The target was the addiction module antidote protein of the HigA family, from bacteria.

Target sequence: MQMFDPPHPGEILKEMYLKPLNISVTAFAENIGVRRATVSSLINKKSSITPMMAVRLGKALKTTPDLWLGLQMEYDLWQIKQETRNNKAIENINTLIA

Starting minibinder: MSKLEKKLEKAKKKAVKEMKKIDKKLKKKEKKPTKEQLRDYKSIEKSFDLILAGNYTKEQLEEAVKEASKAKTPKELRLKLAIFFQKYR

This is the structural model for those sequences.
């Protein structure tokens, strides 16, 4: 079951965690042991959640890593769906399981 | 329809009503809604439809209603619903 036009996980991080906690990108990056640019790229939707980042976020924000990976997966599948809409290469793939 | 399903339908109707108010204001100012506003409203409407069609427990539906009532903007509501879907996927 897929949400329509799901948000990028960076938007969730920014709006639902960093803003309510009133923590700067710099301070957050220091807390989780990554460069400021890494966090900035994520919240600006320029990069994806890696498994290691999901673990770091889970620890810092008291969530499961699964939350972040699931958000990334749903976002990625939606983007692919929009990119392959009316794409004959995908339409031409034969279903091999009965 | 259960009491919780009626609360969810009411939350959906509230979100749709807010969208109509914004559309009416934009027409008075001869402005189109942004792509982000249209995305938020469509996503919210479809999300409530998914929850109502799903196999969520009473406790999970209660959480959906509670989180929806806390949202102060359509953007916040969309994000809360995204978190809900991941939590109970």
């Amino acid at each position: 079951m897929q949400m329509f036009d799901p948000p990028h996980p960076g938007e969730i991080l920014k709006e639902m965690y960093l803003k309510p906690l009133n923590i700067s990108v710099t301070a957050f990056a220091e807390n989780i042991g990554v460069r400021r640019a890494t966090v900035s790229s994520l919240i600006n939707k320029k990069s994806s959640i890696t498994p290691m980042m999901a673990v770091r976020l889970g620890k810092a924000l008291k969530t499961t890593p699964d939350l972040w990976l699931g958000l990334q997966m749903e976002y990625d599948l939606w983007q692919i769906k929009q990119e392959t809409r009316n794409n004959k290469a995908i339409e031409n793939i034969n279903t091999l399981i009965a | 329809m259960s009491k919780l399903e009626k609360k969810l339908e009411k939350a959906k109707k509230k979100a749709v009503k807010e969208m109509k108010k914004i559309d009416k204001k934009l027409k008075k100012k001869e402005k189109k809604p942004t792509k982000e506003q249209l995305r938020d409203y469509k996503s919210i409407e479809k999300s409530f439809d998914l929850i109502l069609a799903g196999n969520y427990t009473k406790e999970q539906l209660e959480e959906a209603v509670k989180e929806a009532s806390k949202a102060k903007t359509p953007k916040e509501l969309r994000l809360k619903l995204a978190i809900f879907f991941q939590k109970y996927r």

All structures and binding changes described here were predicted by computation, and none was checked by experiment.

## Candidate 1

The binder received phenylalanine in place of Leu50, leucine in place of Ile83 and arginine in place of Gln86. On the target, Leu50 had touched Met1, and Ile83 had touched Ile12 and Met16. Gln86 had lain against Leu67, Gly70 and Leu71, hydrogen-bonding to the Gly70 backbone.

The prediction was a loss in affinity relative to the starting design, which remained the current lead. Arg86 exchanged the hydrogen bond for a salt bridge to the target's Asp66, perhaps a poor trade, since exposed ion pairs often contribute little.

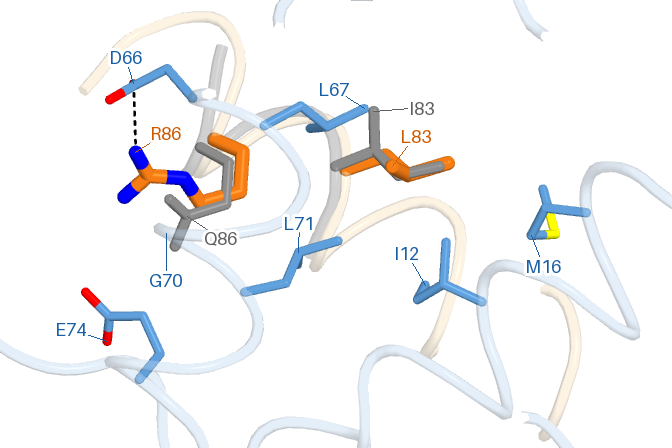
Arginine in place of Gln86 and leucine in place of Ile83 near the target's Ile12, Met16, Asp66 and Leu67, with old side chains gray, new ones orange and target residues blue. Dashes in these pictures mark polar contacts in a single prediction; the description keeps to bonds found in a majority of the models.

## Candidate 2

Glutamate went in place of Arg39, aspartate in place of Lys75 and tyrosine in place of Ile83. The old residues had met, respectively, the target's Asp5, Glu15 (through a salt bridge), and Ile12 and Met16.

This binder was predicted to grip the target worse and was dropped. Tyr83 hydrogen-bonded to the target's Tyr17, but the new acids sat near its Asp5 and Glu11, where repulsion probably outweighed any gain.

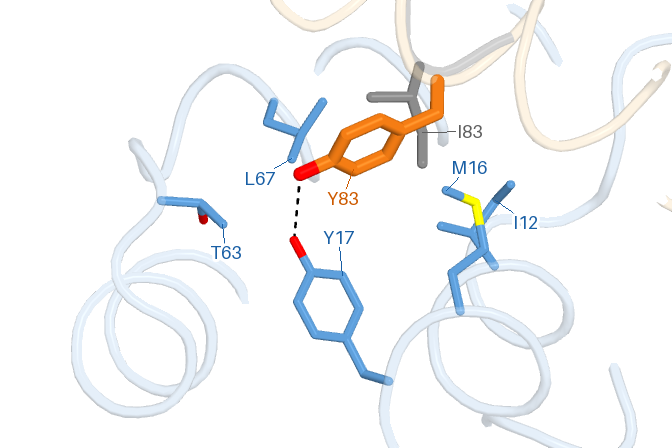
Tyrosine in place of Ile83, with the target's Ile12, Met16, Tyr17 and Leu67.

## Candidate 3

The mutations were glutamine in place of Ser43, glutamate in place of Leu52 and threonine in place of Ala82. Ser43 had hydrogen-bonded to the backbone of the target's Phe4, Ala82 had touched its Met3 and Pro7, and Leu52 had no stable contact.

Together they rendered the binder less potent in the model and were discarded. Thr82 additionally reached the target's Ile12, but Gln43 lost the hydrogen bond, suggesting that short serine fitted that spot better.

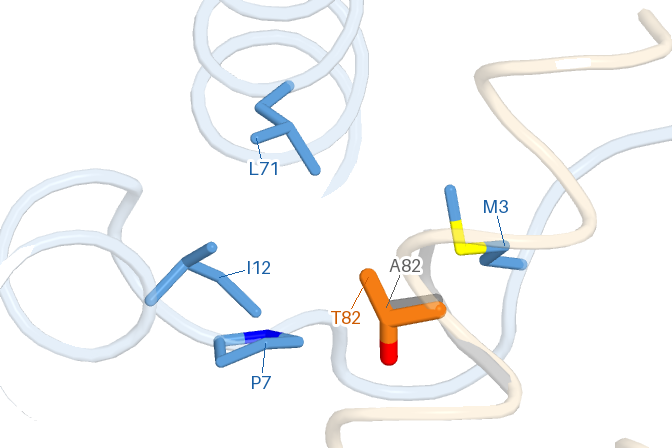
Threonine in place of Ala82, with the target's Met3, Pro7 and Ile12.

## Candidate 4

This candidate carried glutamine in place of Lys46, methionine in place of Arg78 and tryptophan in place of Gln86. On the target, Lys46 had touched Phe4, and Gln86 the patch around Gly70. Arg78 had covered Pro7, paired with Glu11 and hydrogen-bonded to the Asp5 backbone.

The computed interaction lost strength against the current lead, which stayed. Met78 and Trp86 still touched the target, but both backbone hydrogen bonds disappeared, a plausible cause of the decline.

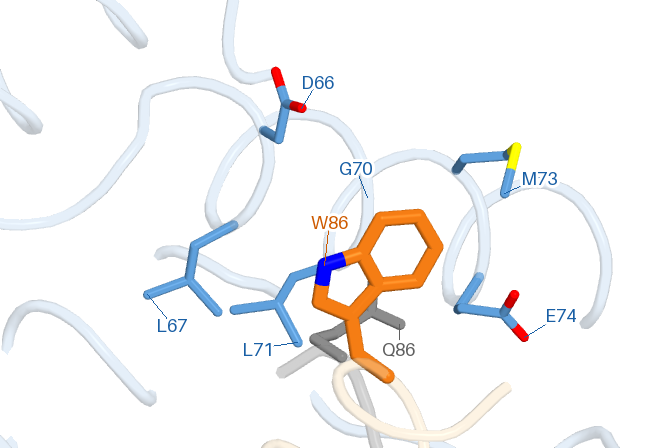
Tryptophan in place of Gln86, with the target's Leu67, Gly70, Met73 and Glu74.

## Candidate 5

The binder took alanine in place of Gly54, glutamine in place of Arg78 and leucine in place of Ile83. Gly54 had only grazed the target's Met1, Arg78 had engaged its Asp5, Pro7 and Glu11, and Ile83 its Ile12 and Met16.

According to the prediction, this variant bound about as well as the current lead, so it was not adopted. Gln78 lost the salt bridge but kept the bond to the target's Asp5 backbone, hinting that this bond mattered more than charge. Leu83 preserved the nonpolar contacts.

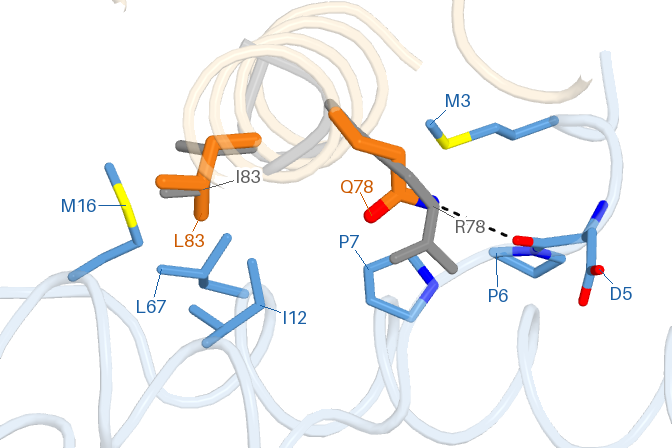
Glutamine in place of Arg78 and leucine in place of Ile83, with the target's Asp5, Pro7, Ile12 and Met16.

## Candidate 6

The only mutation was phenylalanine in place of Leu79, which had nestled among the target's Pro7, Glu11, Ile12, Glu15 and Met16.

The modelled association seemed to hold, and the current lead stayed. Phe79 met the same residues, so this site apparently accepted either hydrophobic shape.

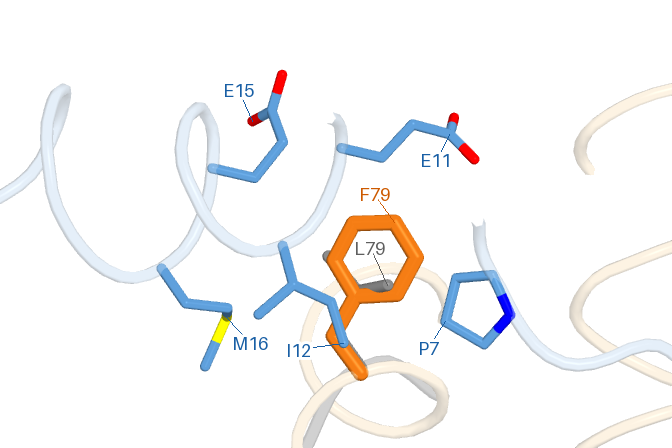
Phenylalanine in place of Leu79, with the target's Pro7, Glu11, Ile12, Glu15 and Met16.

## Candidate 7

Phenylalanine in place of Leu79 returned, with alanine in place of Pro74 and alanine in place of Gln86. Leu79 had filled the site around the target's Ile12, Gln86 had bonded to its Gly70 backbone, and Pro74 had no lasting contact.

The predicted affinity rose, and this candidate became the current lead. Ala86 touched the target's Gly70 and Leu71 without the hydrogen bond, so that bond was evidently dispensable. Because Phe79 alone had been neutral, the alanines probably contributed, perhaps through a closer fit at 86 or an altered helix at 74.

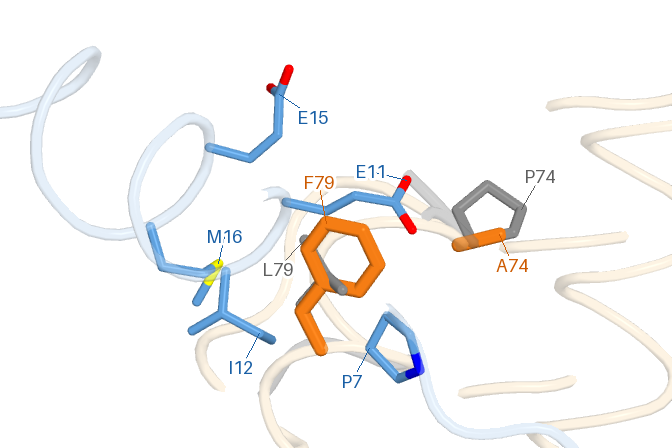
Phenylalanine in place of Leu79 and alanine in place of Pro74, with the target's Pro7, Ile12 and Met16.

## Candidate 8

Leucine went in place of Ala11, a residue in the binder's first helix that stayed clear of the target.

This binder was predicted to grip better and became the current lead. Leu11 made no stable target contact either, although the binder's Lys75 regained its salt bridge to the target's Glu15. The contacts offered no clear explanation, and better packing within the binder was only a possibility.

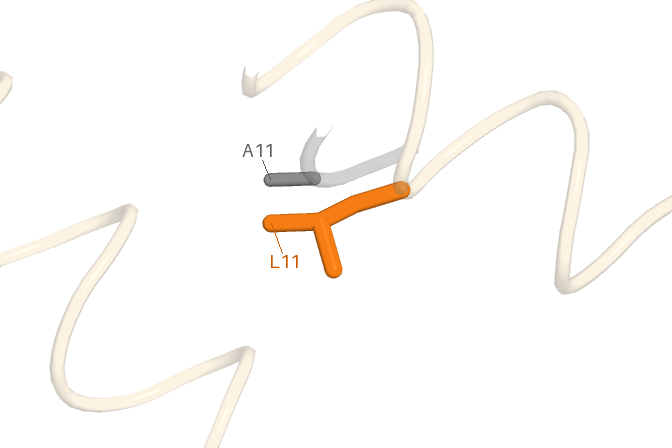
Leucine in place of Ala11, with no target residue close enough to draw.

## Candidate 9

The mutations were glutamate in place of Arg39, tyrosine in place of Lys80 and lysine in place of Phe85. The old residues had touched the target's Asp5, Met16 and Met3, respectively.

They rendered the binder less potent in the prediction and were not kept. Lys85 bonded to the target's Met1 backbone and paired with its Glu74, while Tyr80 only brushed its Met16. Glu39 again faced the target's Asp5, making repulsion a likely contributor.

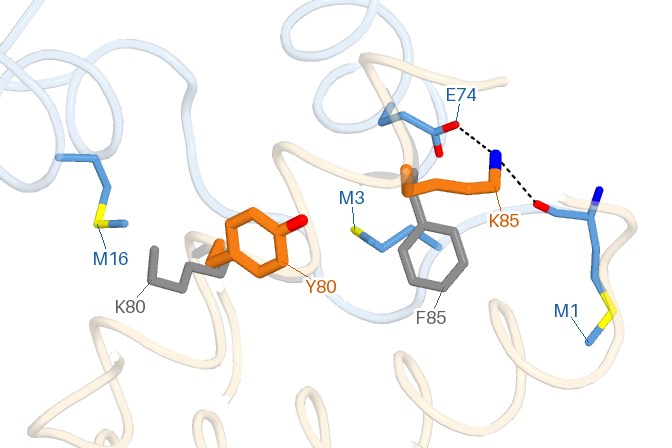
Lysine in place of Phe85 and tyrosine in place of Lys80, with the target's Met1, Met3, Met16 and Glu74.

## Candidate 10

The binder received tyrosine in place of Arg78, leucine in place of Phe79 and glutamine in place of Arg89. Arg78 had held the target's Asp5 backbone and Pro7, Phe79 the site around its Ile12, and Arg89 had touched its Met73.

The computed interaction kept about the strength of the current lead, which was retained. Tyr78 and Leu79 preserved the old contacts, probably explaining the tolerance, and Gln89 bonded to the target's Gly70 backbone.

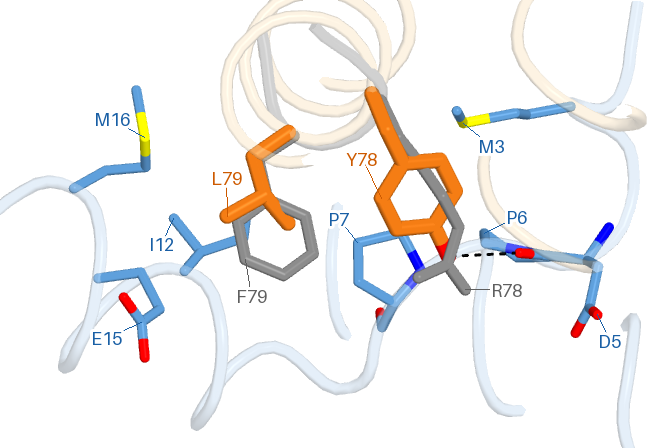
Leucine in place of Phe79 and tyrosine in place of Arg78, with the target's Asp5, Pro7, Ile12 and Met16.

## Candidate 11

This candidate had glycine in place of Lys29, glutamate in place of Lys58 and leucine in place of Phe85. Only Phe85 had been in steady contact with the target, at Met3.

According to the prediction, the variant bound better, and it became the current lead. Leu85 still touched the target's Met3, and the binder's Arg78 gained a salt bridge to the target's Asp5. Leucine may have fitted better, or the reduced positive charge elsewhere may have helped, but these effects were not separated.

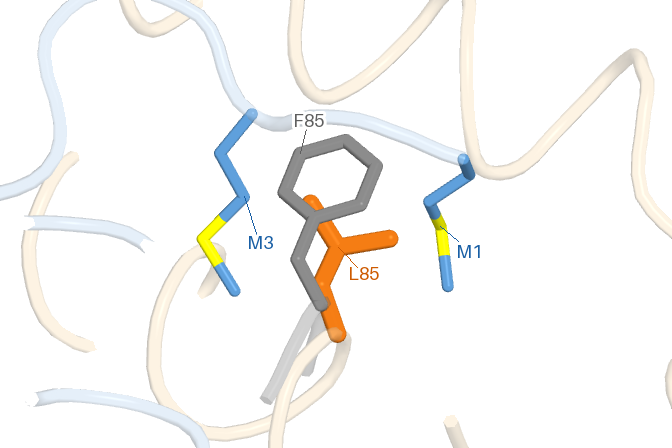
Leucine in place of Phe85, with the target's Met1 and Met3.

## Candidate 12

Tyrosine in place of Lys80 was tested alone. The lysine had rested against the target's Met16.

The modelled association seemed unchanged, and the mutation was left out. Tyr80 made the same contact, suggesting that neither a charge nor a ring was essential there.

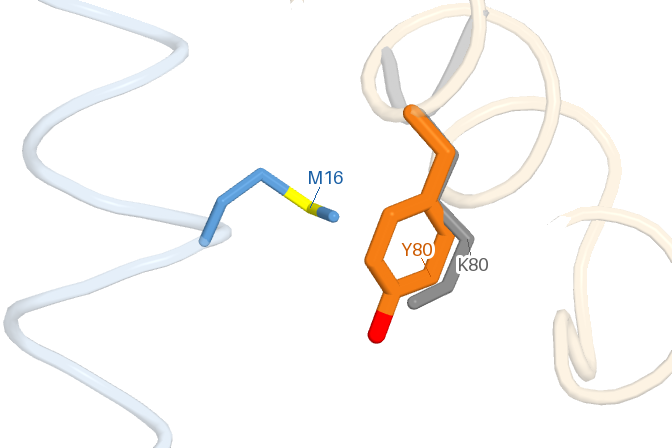
Tyrosine in place of Lys80, with the target's Met16.

## Candidate 13

Lysine went in place of Leu38, glutamine in place of Leu50 and tyrosine in place of Arg78. Leu38 had no stable target contact, Leu50 had touched the target's Met1, and Arg78 had engaged its Asp5 and Pro7.

The predicted affinity fell below that of the current lead, which stayed. Gln50 bonded to the target's Met1 backbone, but Tyr78 gave up the salt bridge to its Asp5, and the binder's Ser43 lost its hydrogen bond. Since Tyr78 had been tolerated in candidate 10, replacing the leucines may have been the greater cost.

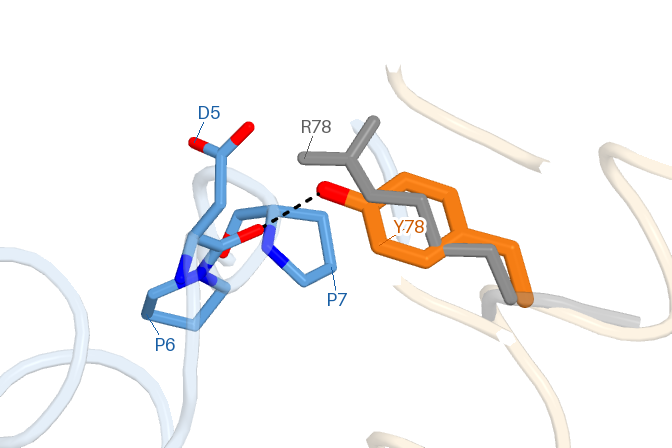
Tyrosine in place of Arg78, with the target's Asp5, Pro6 and Pro7.

## Candidate 14

The binder took valine in place of Ile22, alanine in place of Thr34 and glutamate in place of Ser69. None of these had steadily touched the target.

It was predicted to grip about the same and was not adopted. The new residues also stayed off the interface, presumably leaving it undisturbed.

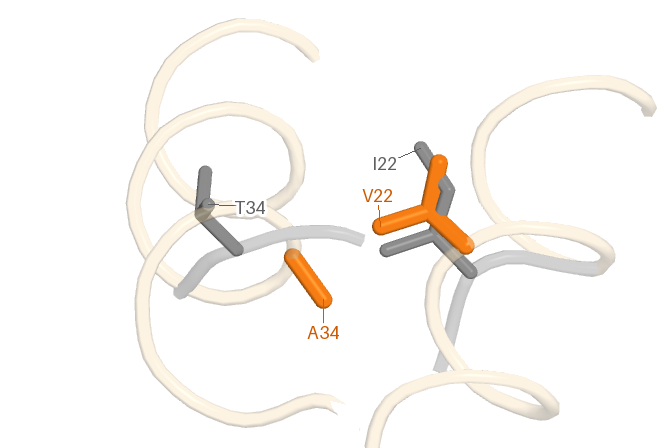
Valine in place of Ile22 and alanine in place of Thr34, with no target residue close enough to draw.

## Candidate 15

The mutations were glutamate in place of Arg78, glutamine in place of Phe79 and glutamate in place of Ile83. Together the old residues had covered the target's Asp5, Pro7, Glu11, Ile12, Glu15 and Met16.

The changes rendered the binder far less potent in the prediction and were rejected. No reliable bound structure emerged, so new contacts could not be assigned. Most likely, losing hydrophobic side chains while adding acids beside an acidic surface undid the core of the interface.

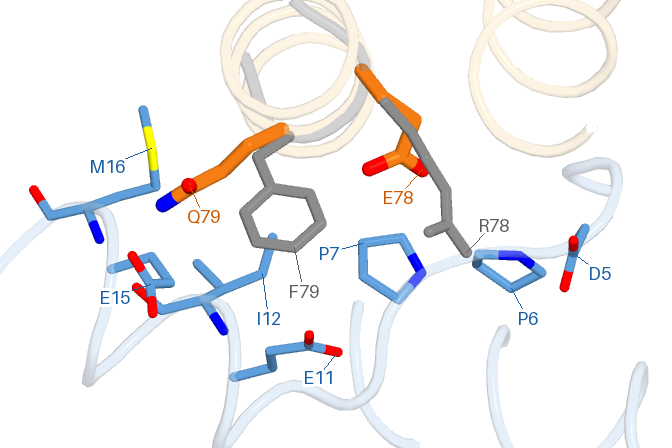
Glutamine in place of Phe79 and glutamate in place of Arg78, overlaid on the earlier design's pose, with the target's Asp5, Pro7, Glu11 and Ile12.

## Candidate 16

The single mutation was leucine in place of Phe79, which had occupied the site between the target's Pro7 and Met16.

The computed interaction held its strength, and the current lead stayed. Leu79 kept the same partners, reinforcing the inference that this site did not require an aromatic ring.

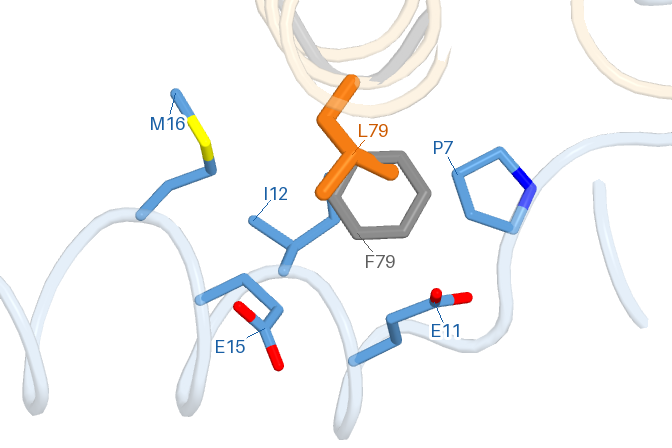
Leucine in place of Phe79, with the target's Pro7, Glu11, Ile12, Glu15 and Met16.

## Candidate 17

Leucine in place of Phe79 was combined with phenylalanine in place of Leu85 and glutamine in place of Arg89. Phe79 had sat over the target's Ile12, Leu85 against its Met3, and Arg89 had skimmed its Asp66, Gly70 and Met73.

According to the prediction, this variant bound worse, and it was dropped. Phe85 still touched the target's Met3 and Gln89 met its Met73, but the binder's Arg39 and Arg78 lost their salt bridges to its Asp5. Leu79 and Gln89 had been tolerated together before, making Phe85 the likeliest cause.

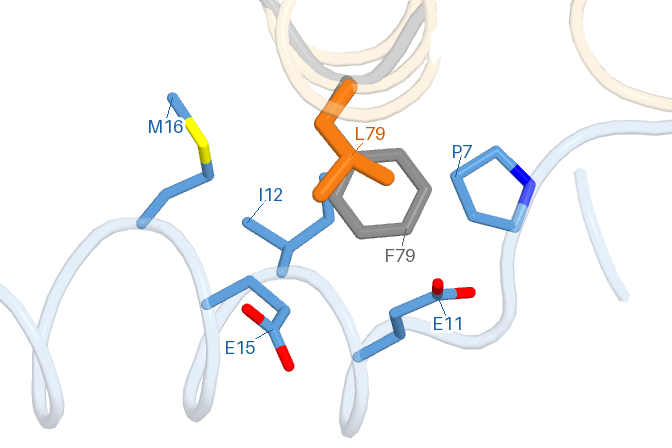
Leucine in place of Phe79, with the target's Pro7, Ile12 and Met16.

## Candidate 18

The binder received methionine in place of Leu85, phenylalanine in place of Ala86 and glycine in place of Lys87. The old residues had touched the target's Met3, Leu71 and, faintly, Leu67, respectively.

The modelled association seemed to deteriorate sharply, and the current lead stayed. Phe86 spread across the target's Met3, Leu67, Gly70, Leu71 and Glu74, so wider contact was no guarantee of improvement. The ring may have crowded the site, and glycine may have loosened the binder's helix.

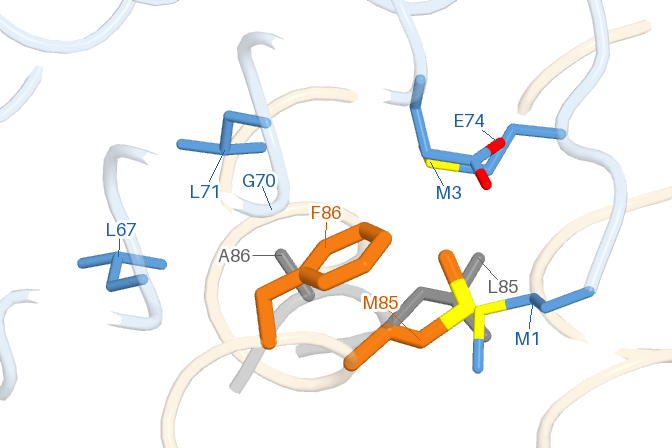
Phenylalanine in place of Ala86 and methionine in place of Leu85, with the target's Met3, Leu67, Gly70 and Leu71.

## What the predictions favored

Candidate 11 was the best design, with a confidently modelled interface and far better predicted binding than the start. It carried Leu11, Gly29, Glu58, Ala74, Phe79, Leu85 and Ala86, gathered from candidates 7, 8 and 11.

Final sequence: MSKLEKKLEKLKKKAVKEMKKIDKKLKKGEKKPTKEQLRDYKSIEKSFDLILAGNYTEEQLEEAVKEASKAKTAKELRFKLAIFLAKYR

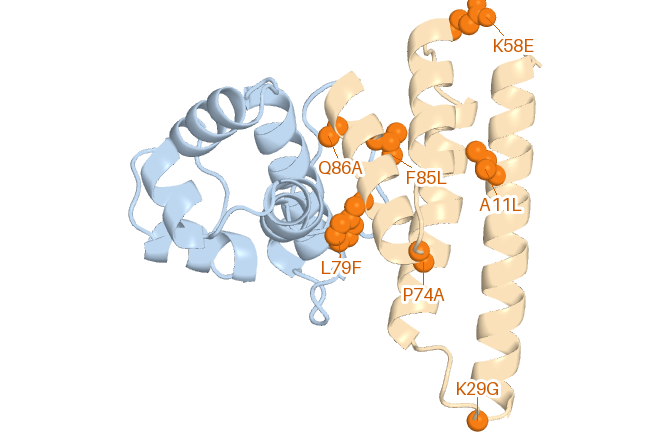
The final complex, with the target pale blue, the binder pale orange and side chains differing from the start as orange spheres.

The predictions favored a hydrophobic core on the binder's fourth helix: leucine or phenylalanine at 79 and isoleucine or perhaps leucine at 83, covering the target's Ile12 and Met16. Nearby, they leaned toward Ala82 against the target's Pro7, Leu85 against its Met3 and a small residue at 86 against its Leu71.

Around that core, they favored a side chain at binder position 78 able to hydrogen-bond to the target's Asp5 backbone, with Arg39 and Lys75 facing the target's acids. Ser43 and Leu50 in the second helix held the target's Phe4 backbone and Met1. Positions off the interface could also matter, as the binder's Leu11 showed.

Although these came only in combined mutations, the features to avoid appeared to be acids at binder positions 39, 75 and 78, charged or strongly polar residues at 79 and 83, and arginine or bulky rings at 86.